The target is flagellar assembly factor FliW 1 from *Helicobacter pylori*, and the binder is a nanobody, with both chains numbered sequentially.

Target sequence: MNYFLKAPILGFEHINEVRLEKIDSLFSRLMGQTNSPMALDMVLVNPYCLREYSFVIPKYIELLLELDSHSKVEVYCVVVLQKNLEDSMVNFLAPLVFNSKNGFGAQVALSMMDYPDFGFRDPLKSFVVKERERA

Starting nanobody sequence: QVQLQESGGGLVQAGGSLRLSCAASGRTSNVFLTAWFRQTPGKEREFVAAIFPRLGIPLYADSVKGRLTISRGNAKNTVSLQMNVLKPDDTAVYYCAAKAATPRKPTLYWGQGTQVTVSS

Folding the sequences together gives this model.
């Protein structure tokens, strides 16, 4: 689905339009429309599949995205891919919020002071498997 | 909603190899992780390896790195565990597990297990 960014993604402020493609129930791919070396191409993760995750959407973001009681809001976090892919990280402090009804999106910056359990580079593997499981 | 069938277990001499396979059926579209666990009597199931099947990203327990390789299988909705240089300590029931997204919380589904026995 194509989205128009009402607030920019940090480091990609020149990109206003992105395409979001679902890979599976956990991962999605986000692409910007440019052929430059600064092109946006990211892996996103559904944070609700990884951990207890919630935050207050700031009022200005609610207004920019035109959120109401009928809105379908989708939330994703950026996966910071590493050369050794099993060491990839998640940024829980900068969620992407999409209104799938109108095609608007924004990145939200969360304060570690308000969300001390969220990290900028939390290991992905620590949220997906346990070392031991009961039968 | 998701059924898992393991295969490839059996008896093998130390130093030998086995290839385990896990086939998923049912409502597999929401599965985002397939894993192998192993269990000896009286212990909890120990994590062995996992893969994100659509991205192909493997994860390994520290204890098995270098000897075991998890990969996507040749058939649709299958995952394989290649086990090399097997040791008697690898003797266990090996369980396939699948983690799927649901409207509430991710759900973990289990296969019935396949016995691997490594003789000295």
């Amino acid at each position: 689905m194509n989205y128009f960014l009402k607030a920019p993604i940090l480091g990609f402020e020149h990109i206003n339009e992105v395409r979001l493609e679902k890979i599976d129930s956990l991962f999605s791919r986000l692409m910007g429309q440019t052929n430059s070396p600064m092109a946006l191409d990211m892996v996103l993760v559904n944070p609700y599949c990884l951990r207890e995750y919630s935050f207050v959407i700031p009022k200005y973001i609610e207004l920019l995205l035109e959120l109401d009681s009928h809105s379908k809001v989708e939330v994703y976090c950026v996966v910071v891919l590493q050369k050794n892919l099993e060491d990839s990280m998640v940024n829980f402090l900068a969620p992407l919020v999409f209104n799938s009804k109108n095609g608007f999106g924004a990145q939200v910056a969360l304060s570690m002071m308000d969300y001390p359990d969220f990290g900028f580079r939390d290991p992905l593997k620590s949220f997906v498997v346990k070392e031991r499981e009961r039968a | 909603q998701v059924q898992l069938q393991e295969s490839g277990g059996g008896l093998v001499q130390a130093g030998g190899s086995l290839r385990l396979s896990c086939a998923a059926s049912g409502r597999t579209s929401n599965v985002f992780l397939t894993a192998w666990f192993r269990q000896t009597p009286g212990k909890e199931r120990e994590f062995v390896a996992a893969i994100f099947p659509r991205l192909g990203i493997p994860l390994y327990a520290d204890s098995v790195k270098g000897r075991l390789t998890i990969s996507r299988g040749n058939a649709k909705n299958t995952v394989s565990l290649q086990m090399n240089v097997l040791k008697p300590d690898d003797t266990a029931v090996y369980y396939c597990a699948a983690k799927a997204a649901t409207p509430r919380k991710p759900t973990l589904y289990w296969g019935q297990g396949t016995q691997v026995t490594v003789s000295s």

Everything I describe here, structures and effects alike, is what a structure prediction model expects; none of it is measured, and real binding may differ.

## Mutant 1: F52M and L59V

We begin with two substitutions in CDR2, F52M and L59V, and the mutant is predicted to bind much more weakly than the starting design. That start remains the working design. In it, F52 lies against the target's L26, F27, L124 and V128, while L59 covers E86 and K125. With M52 and V59 the model no longer settles on a reliable placement, so there are no new contacts to read. My inference is that the replacements fill the greasy surface less well: methionine lacks the aromatic ring, and valine is shorter than leucine. The two changes come together, so we can't divide the blame.

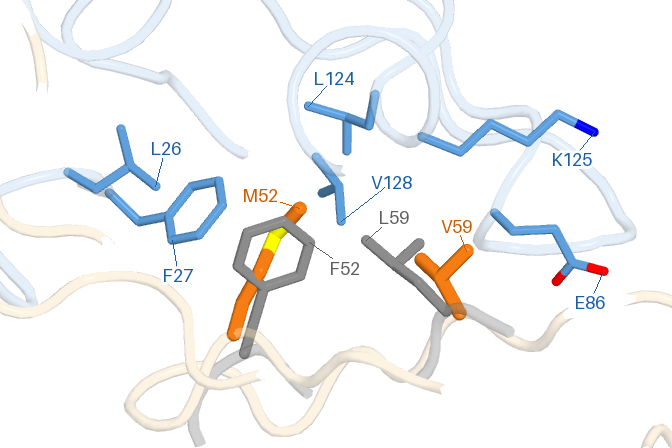
Close-up of F52M and L59V, with the old side chains in gray, the new ones in orange and the target's L26, F27, E86, L124, K125 and V128 in blue. The close-ups each come from a single predicted structure, whose polar contacts are dashed; the discussion ignores those that don't recur across predictions.

## Mutant 2: K105Y

Next comes a single substitution in CDR3, K105Y. This mutant, too, is predicted to bind much more weakly, and the working design stays as it is. Before the change, K105 forms a salt bridge with the target's E52, positive charge against negative. Tyrosine has no positive charge to offer, and it brings a bulky aromatic ring instead. The model can't place the mutant with any confidence, so what Y105 would touch is unknown. Perhaps the ring is simply hard to fit here, but that is a guess from size.

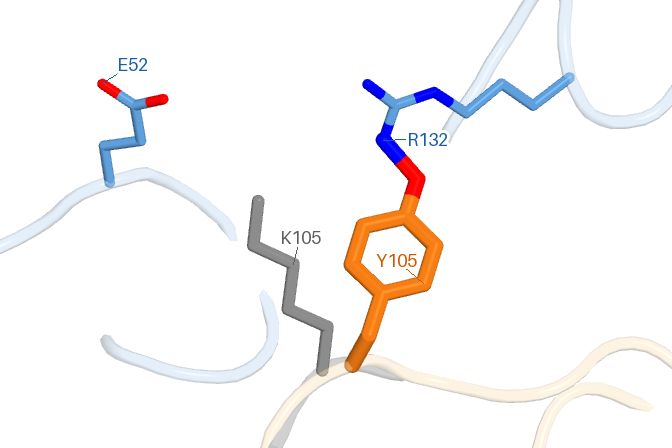
Close-up of K105Y, with the target's E52 and R132.

## Mutant 3: N30F

Now CDR1, where N30F swaps a small polar side chain for a large aromatic one. The mutant is predicted to bind about as tightly as the working design, which we keep. N30 reaches the target through its backbone, in a hydrogen bond to S25, and F30 makes the same bond. That probably explains the indifference: the contact belongs to the main chain, which both residues have. The phenylalanine ring picks up no listed contact of its own.

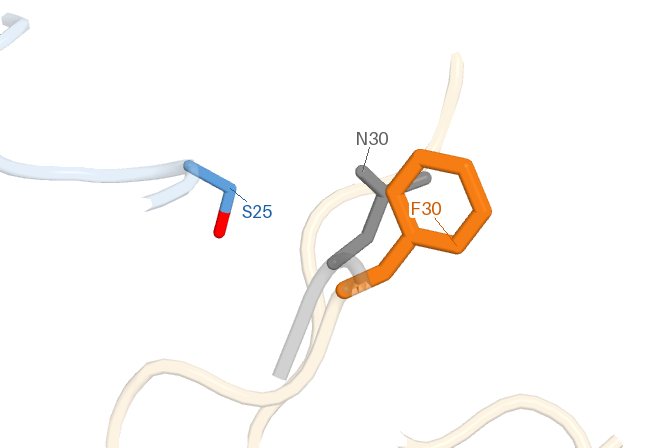
Close-up of N30F, with the target's S25.

## Mutant 4: F32N, R54S, L55I and K105T

Four substitutions arrive together: F32N in CDR1, R54S and L55I in CDR2, and K105T in CDR3. The mutant is predicted to bind more weakly, so it is set aside. F32 sits on the target's L26 and C49; N32 gives that up for a hydrogen bond to S25. S54 hydrogen-bonds to D24, where R54 only leaned against it. I55 keeps F27 but trades I23 for V43, and T105 has no lasting contact in place of the salt bridge with E52.

The whole nanobody also shifts, losing the backbone bond from N30 to S25 and the one between R45 and E133. One plausible reason for the weaker prediction is that polar N32 suits greasy L26 poorly, but four changes and a moved pose leave that open.

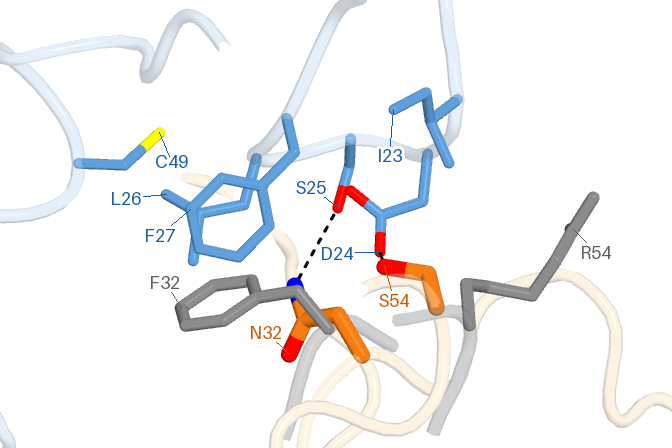
Close-up of F32N and R54S, with the target's I23, D24, S25, L26, F27 and C49.

## Mutant 5: N30D and R54K

Here we pair N30D in CDR1 with R54K in CDR2. The mutant is predicted to bind more tightly, and it becomes the working design. D30 keeps the backbone hydrogen bond to the target's S25. K54 stays beside D24, as R54 did, and now also touches I23. Lysine keeps the positive charge next to an acidic residue, which is sensible chemistry, but arginine offers that as well. Elsewhere E44 gains a contact with R134, while F32 lets go of C49. Neither substitution is tested alone, so the gain belongs to the pair.

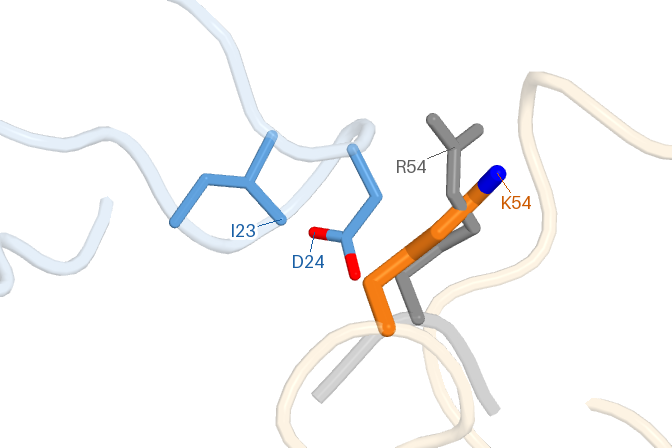
Close-up of R54K, with the target's I23 and D24.

## Mutant 6: D30N, K54R, K99R and L108T

This mutant returns positions 30 and 54 to their original residues, D30N and K54R, and adds K99R and L108T in CDR3. It is predicted to bind more weakly, and the working design stands. N30 holds the same backbone bond to the target's S25, and R54 touches the same I23 and D24 as K54. The visible losses are in CDR3. K99 uses its side chain to hydrogen-bond to the backbone of V128, whereas R99 makes only slight contact with F127 and V128. T108 no longer reaches E133, which L108 covered. Arginine's larger head group may not fit where lysine does, though the four changes can't be separated.

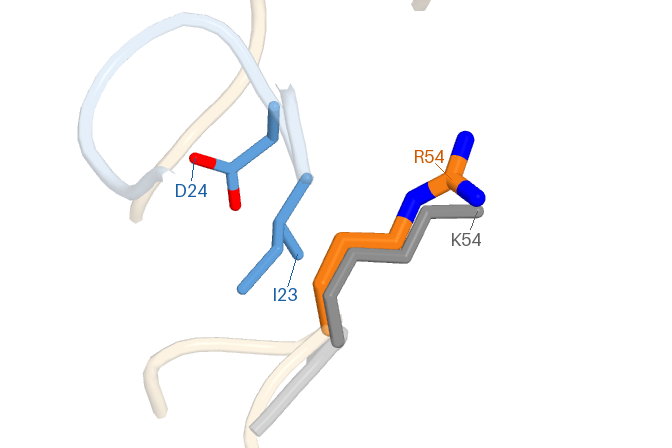
Close-up of K54R, with the target's I23 and D24.

## Mutant 7: F32K

We go back to CDR1 for one substitution, F32K. It is predicted to bind much more weakly, and we leave the working design alone. F32 rests its aromatic ring on the target's L26. K32 puts a charged, flexible chain there, and the model finds no placement it trusts. Since this is the only change, the predicted loss can be assigned to it. The likely reason is polarity: a charged group gains little from a greasy leucine.

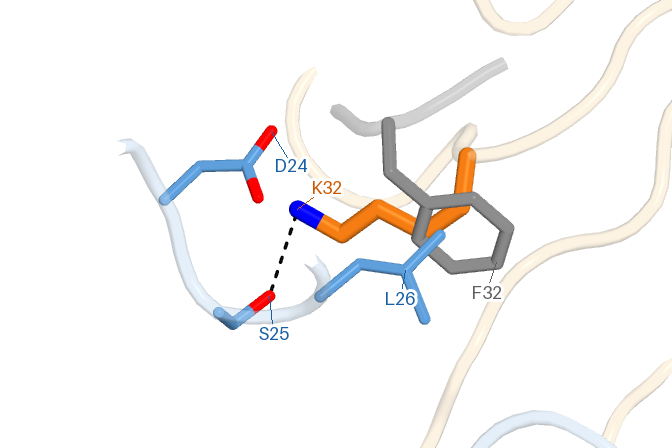
Close-up of F32K, with the target's D24, S25 and L26.

## Mutant 8: I57L, L59R, A101M and L108N

Two substitutions fall in CDR2, I57L and L59R, and two in CDR3, A101M and L108N. The mutant is predicted to bind much more weakly, and nothing is carried forward. In the working design I57 sits on the target's L85, L59 lies over E86 and K125, A101 only grazes S25 and C49, and L108 rests on E133. None of the replacements can be placed reliably. L59R looks the most awkward, since it brings a positive charge close to positive K125, although E86 next door could offset that. This remains a suspicion, because all four change at once.

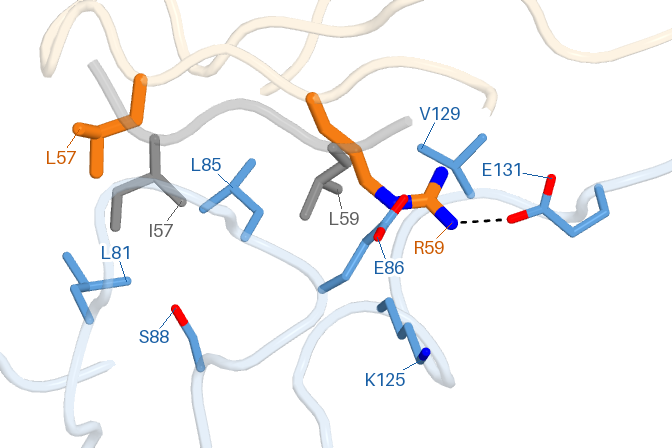
Close-up of I57L and L59R, with the target's L81, L85, E86, S88, K125, V129 and E131.

## Mutant 9: F52L, K54V, L55F and A101Q

CDR2 takes three substitutions here, F52L, K54V and L55F, and CDR3 takes A101Q. Again the mutant is predicted to bind much more weakly, and the working design is unchanged. F52 touches the target's L26, F27, L124 and V128; K54 meets I23 and D24; L55 covers I23 and F27. The modelled pose of the mutant is too uncertain to say what replaces them. Leucine at 52 is still greasy but smaller than phenylalanine and not aromatic, so it may cover those four residues less fully. With three neighbors altered together, we can't be sure which one matters.

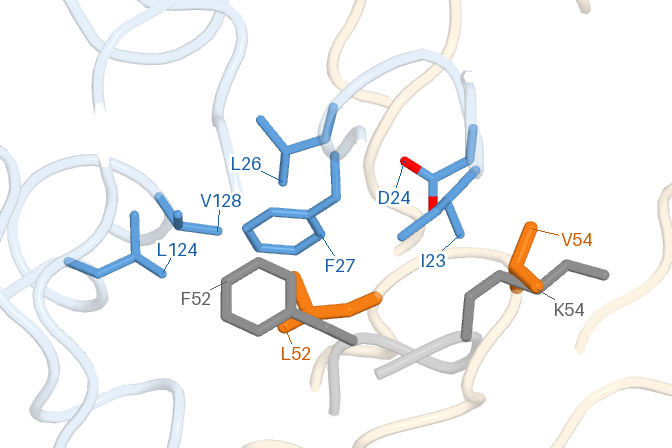
Close-up of F52L and K54V, with the target's I23, D24, L26, F27, L124 and V128.

## Mutant 10: S29F, D30R, I57F and L108Y

The next set is S29F and D30R in CDR1, I57F in CDR2 and L108Y in CDR3. It is predicted to bind much more weakly, and we stay with the working design. Before the change, S29 brushes the target's S25, D30 holds S25 through its backbone, I57 covers L85 and L108 covers E133. Afterward no reliable pose remains. Three of the four newcomers are large aromatics and the fourth is a long charged arginine, so crowding is a fair guess, but the set doesn't tell us where.

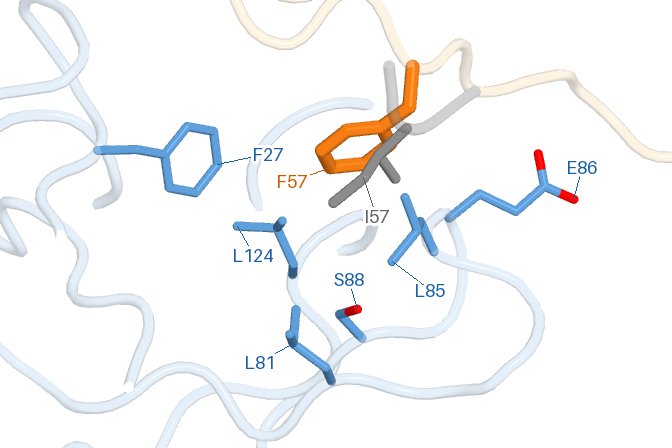
Close-up of I57F, with the target's F27, L81, L85, E86, S88 and L124.

## Mutant 11: P103E

One substitution in CDR3 now, P103E. The mutant is predicted to bind more tightly, and it becomes the working design. Yet neither P103 nor E103 has a lasting contact with the target. Around the interface, F32 gains D24 while F52 loses L26, which hardly looks like an improvement. The contacts don't explain this result. We can credit the substitution, because it is alone, but not a mechanism.

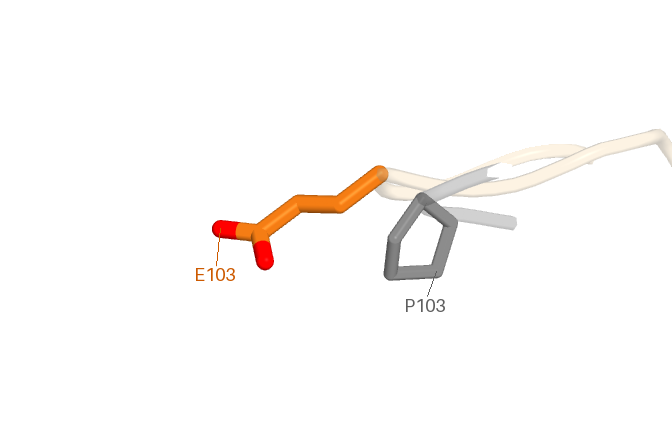
Close-up of P103E, where no target residue is close enough to be drawn.

## Mutant 12: K54A, P58T, K105R and P106A

We have K54A and P58T in CDR2, with K105R and P106A in CDR3. This mutant is predicted to bind more tightly, and all four substitutions enter the working design. K54 lies against the target's I23; the much smaller A54 sits against D24. T58 grazes E86 just as P58 did, and A106 still covers C49. R105 gives up the salt bridge with E52 and only skims Y48 and C49.

The pose shifts as well. F32 recovers C49, F52 recovers L26, and F37 moves from E133 to V129. Perhaps the smaller side chains at 54 and 106 let the greasy residues settle better, but no single change earns the credit.

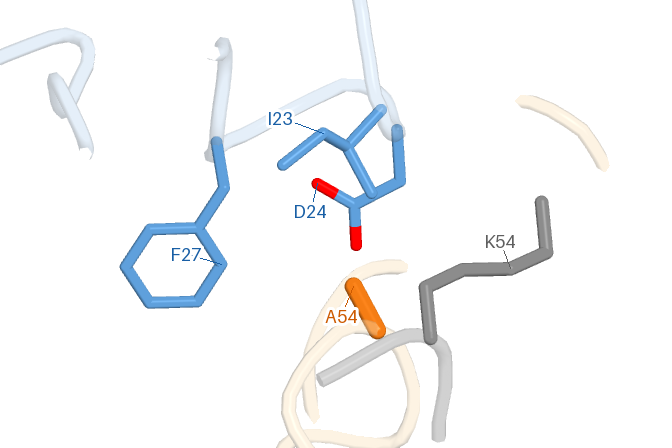
Close-up of K54A, with the target's I23, D24 and F27.

## Mutant 13: I57F and A106H

I57F in CDR2 joins A106H in CDR3. The mutant is predicted to bind more weakly, and the working design holds. On paper it gains: F57 touches the target's F27, L85 and L124 where I57 touched only L85, and the H106 side chain hydrogen-bonds to the backbone of Y48 and C49 while still covering C49. But F52 loses L124, and both F37 and L108 lose V129. The larger ring at 57 may be taking space that F52 uses. More contacts at the changed positions don't guarantee a better prediction.

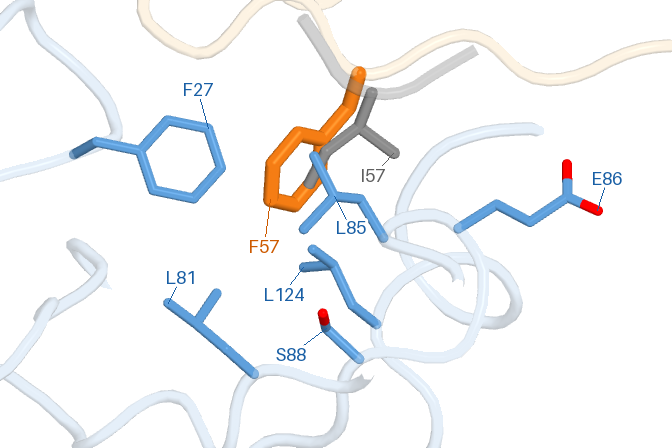
Close-up of I57F, with the target's F27, L81, L85, E86, S88 and L124.

## Mutant 14: A50D and A54G

Both substitutions are in CDR2, A50D and A54G. Together they are predicted to bind more weakly, so neither is kept. A50 just grazes the target's V128; D50 grazes V128 and V129. G54 replaces A54's contact with D24 by a backbone hydrogen bond to the same residue. Meanwhile F52 loses L124, and the salt bridge from K65 to E86 disappears. A likely culprit is the negative charge D50 brings up to two greasy valines, though A54G isn't tested separately.

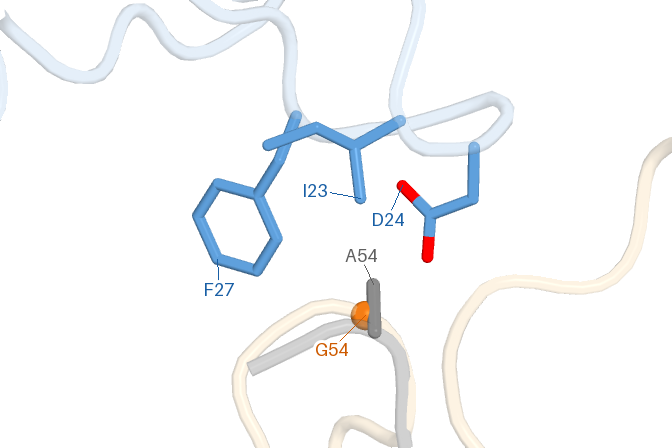
Close-up of A54G, with the target's I23, D24 and F27.

## Mutant 15: L33A, A54S, T102V and R105G

This one spans all three loops: L33A, A54S, T102V and R105G. It is predicted to bind more weakly, and we keep what we have. L33 covers the target's V128, and A33 is too short to hold that contact. S54 adds a hydrogen bond to D24, G105 skims Y48 and C49 as R105 did, and position 102 touches nothing before or after. F52 again loses L124, and F37 and L108 lose V129. The lost bulk at 33 is the plainest explanation, but it isn't isolated.

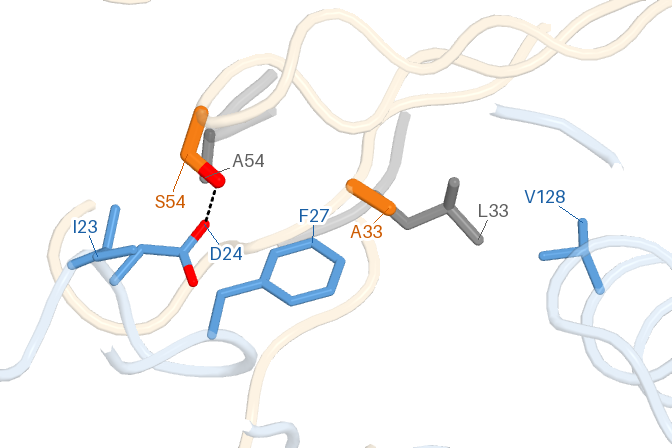
Close-up of L33A and A54S, with the target's I23, D24, F27 and V128.

## Mutant 16: T102V

Now T102V in CDR3 stands alone. The mutant is predicted to bind about as tightly as the working design, which we retain. Neither threonine nor valine makes a lasting contact with the target, so a change of polarity here probably has little to act on. It also suggests that T102V is not what weakens the previous mutant's prediction.

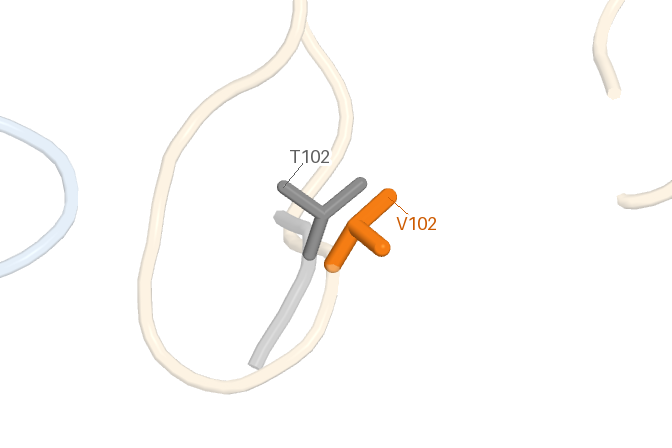
Close-up of T102V, where no target residue is close enough to be drawn.

## Mutant 17: L108T

L108T, also in CDR3, is tested by itself. It is predicted to bind about as tightly, and the working design stays. L108 rests on the target's V129, while T108 has no lasting contact. So a greasy contact disappears at little predicted cost, perhaps because it contributes little in the first place.

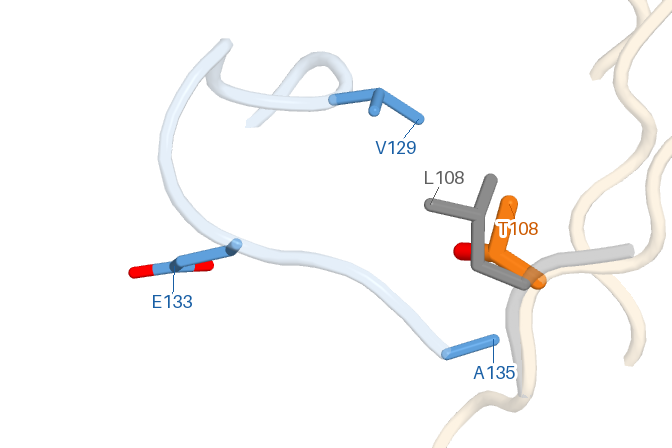
Close-up of L108T, with the target's V129, E133 and A135.

## Mutant 18: D30N and I57F

Finally, D30N in CDR1 is combined with I57F in CDR2. The mutant is predicted to bind more weakly and is not adopted. N30 keeps the backbone bond to the target's S25. F57 covers L81 as well as L85, and K99 now hydrogen-bonds to the backbone of V128. Against that, F52 loses L124, L59 loses V128 and F37 loses V129. As before, the bigger ring at 57 may disturb its neighbors, though D30N could share the blame.

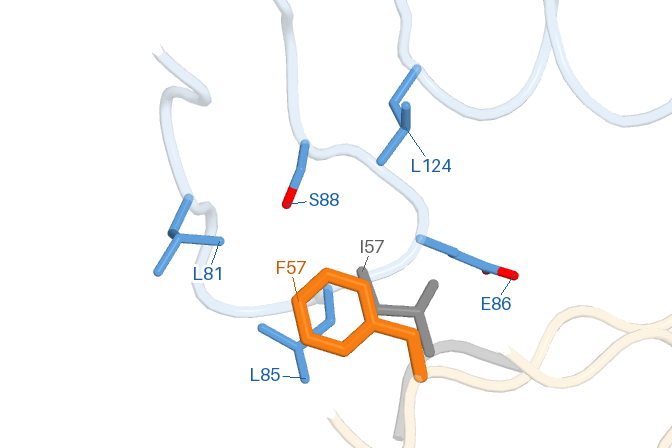
Close-up of I57F, with the target's L81, L85, E86, S88 and L124.

## What this target wants

The overall best is mutant 12, predicted to bind much more tightly than the start. It carries N30D, R54A, P58T, P103E, K105R and P106A.

Final nanobody sequence: QVQLQESGGGLVQAGGSLRLSCAASGRTSDVFLTAWFRQTPGKEREFVAAIFPALGITLYADSVKGRLTISRGNAKNTVSLQMNVLKPDDTAVYYCAAKAATERRATLYWGQGTQVTVSS

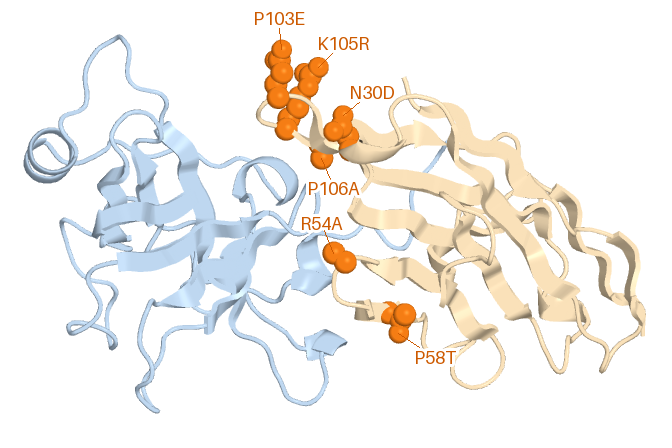
The whole final complex, with the target in pale blue, the binder in pale orange and the side chains that differ from the start as orange spheres.

The predictions favor a greasy center. F52 reaches the target's L26, F27, L124 and V128, and keeping phenylalanine there looks wise: methionine and leucine both appear in failed sets, and every mutant of the final design predicted to be weaker loses the F52–L124 contact. F32 should stay aromatic over L26 and C49; lysine alone is predicted to be very costly. Around them, keep L33 on V128, I57 on L85 and L59 over E86 and K125. Phenylalanine at 57 goes with a weaker prediction in all three sets that contain it, though never alone.

At the edges, K65 pairs with E86, and the side chains of K99 and R104 hydrogen-bond to the target's backbone. Position 30 works through its own backbone, so its side chain is freer, while position 54 accepts a small alanine beside D24. Positions 102 and 108 tolerate change, and E103 helps for reasons the contacts don't show.

What to avoid, on these predictions, is charge set against the greasy patch, extra bulk at 57 and tyrosine at 105. And don't judge a substitution by its own new contacts alone: check what its neighbors lose.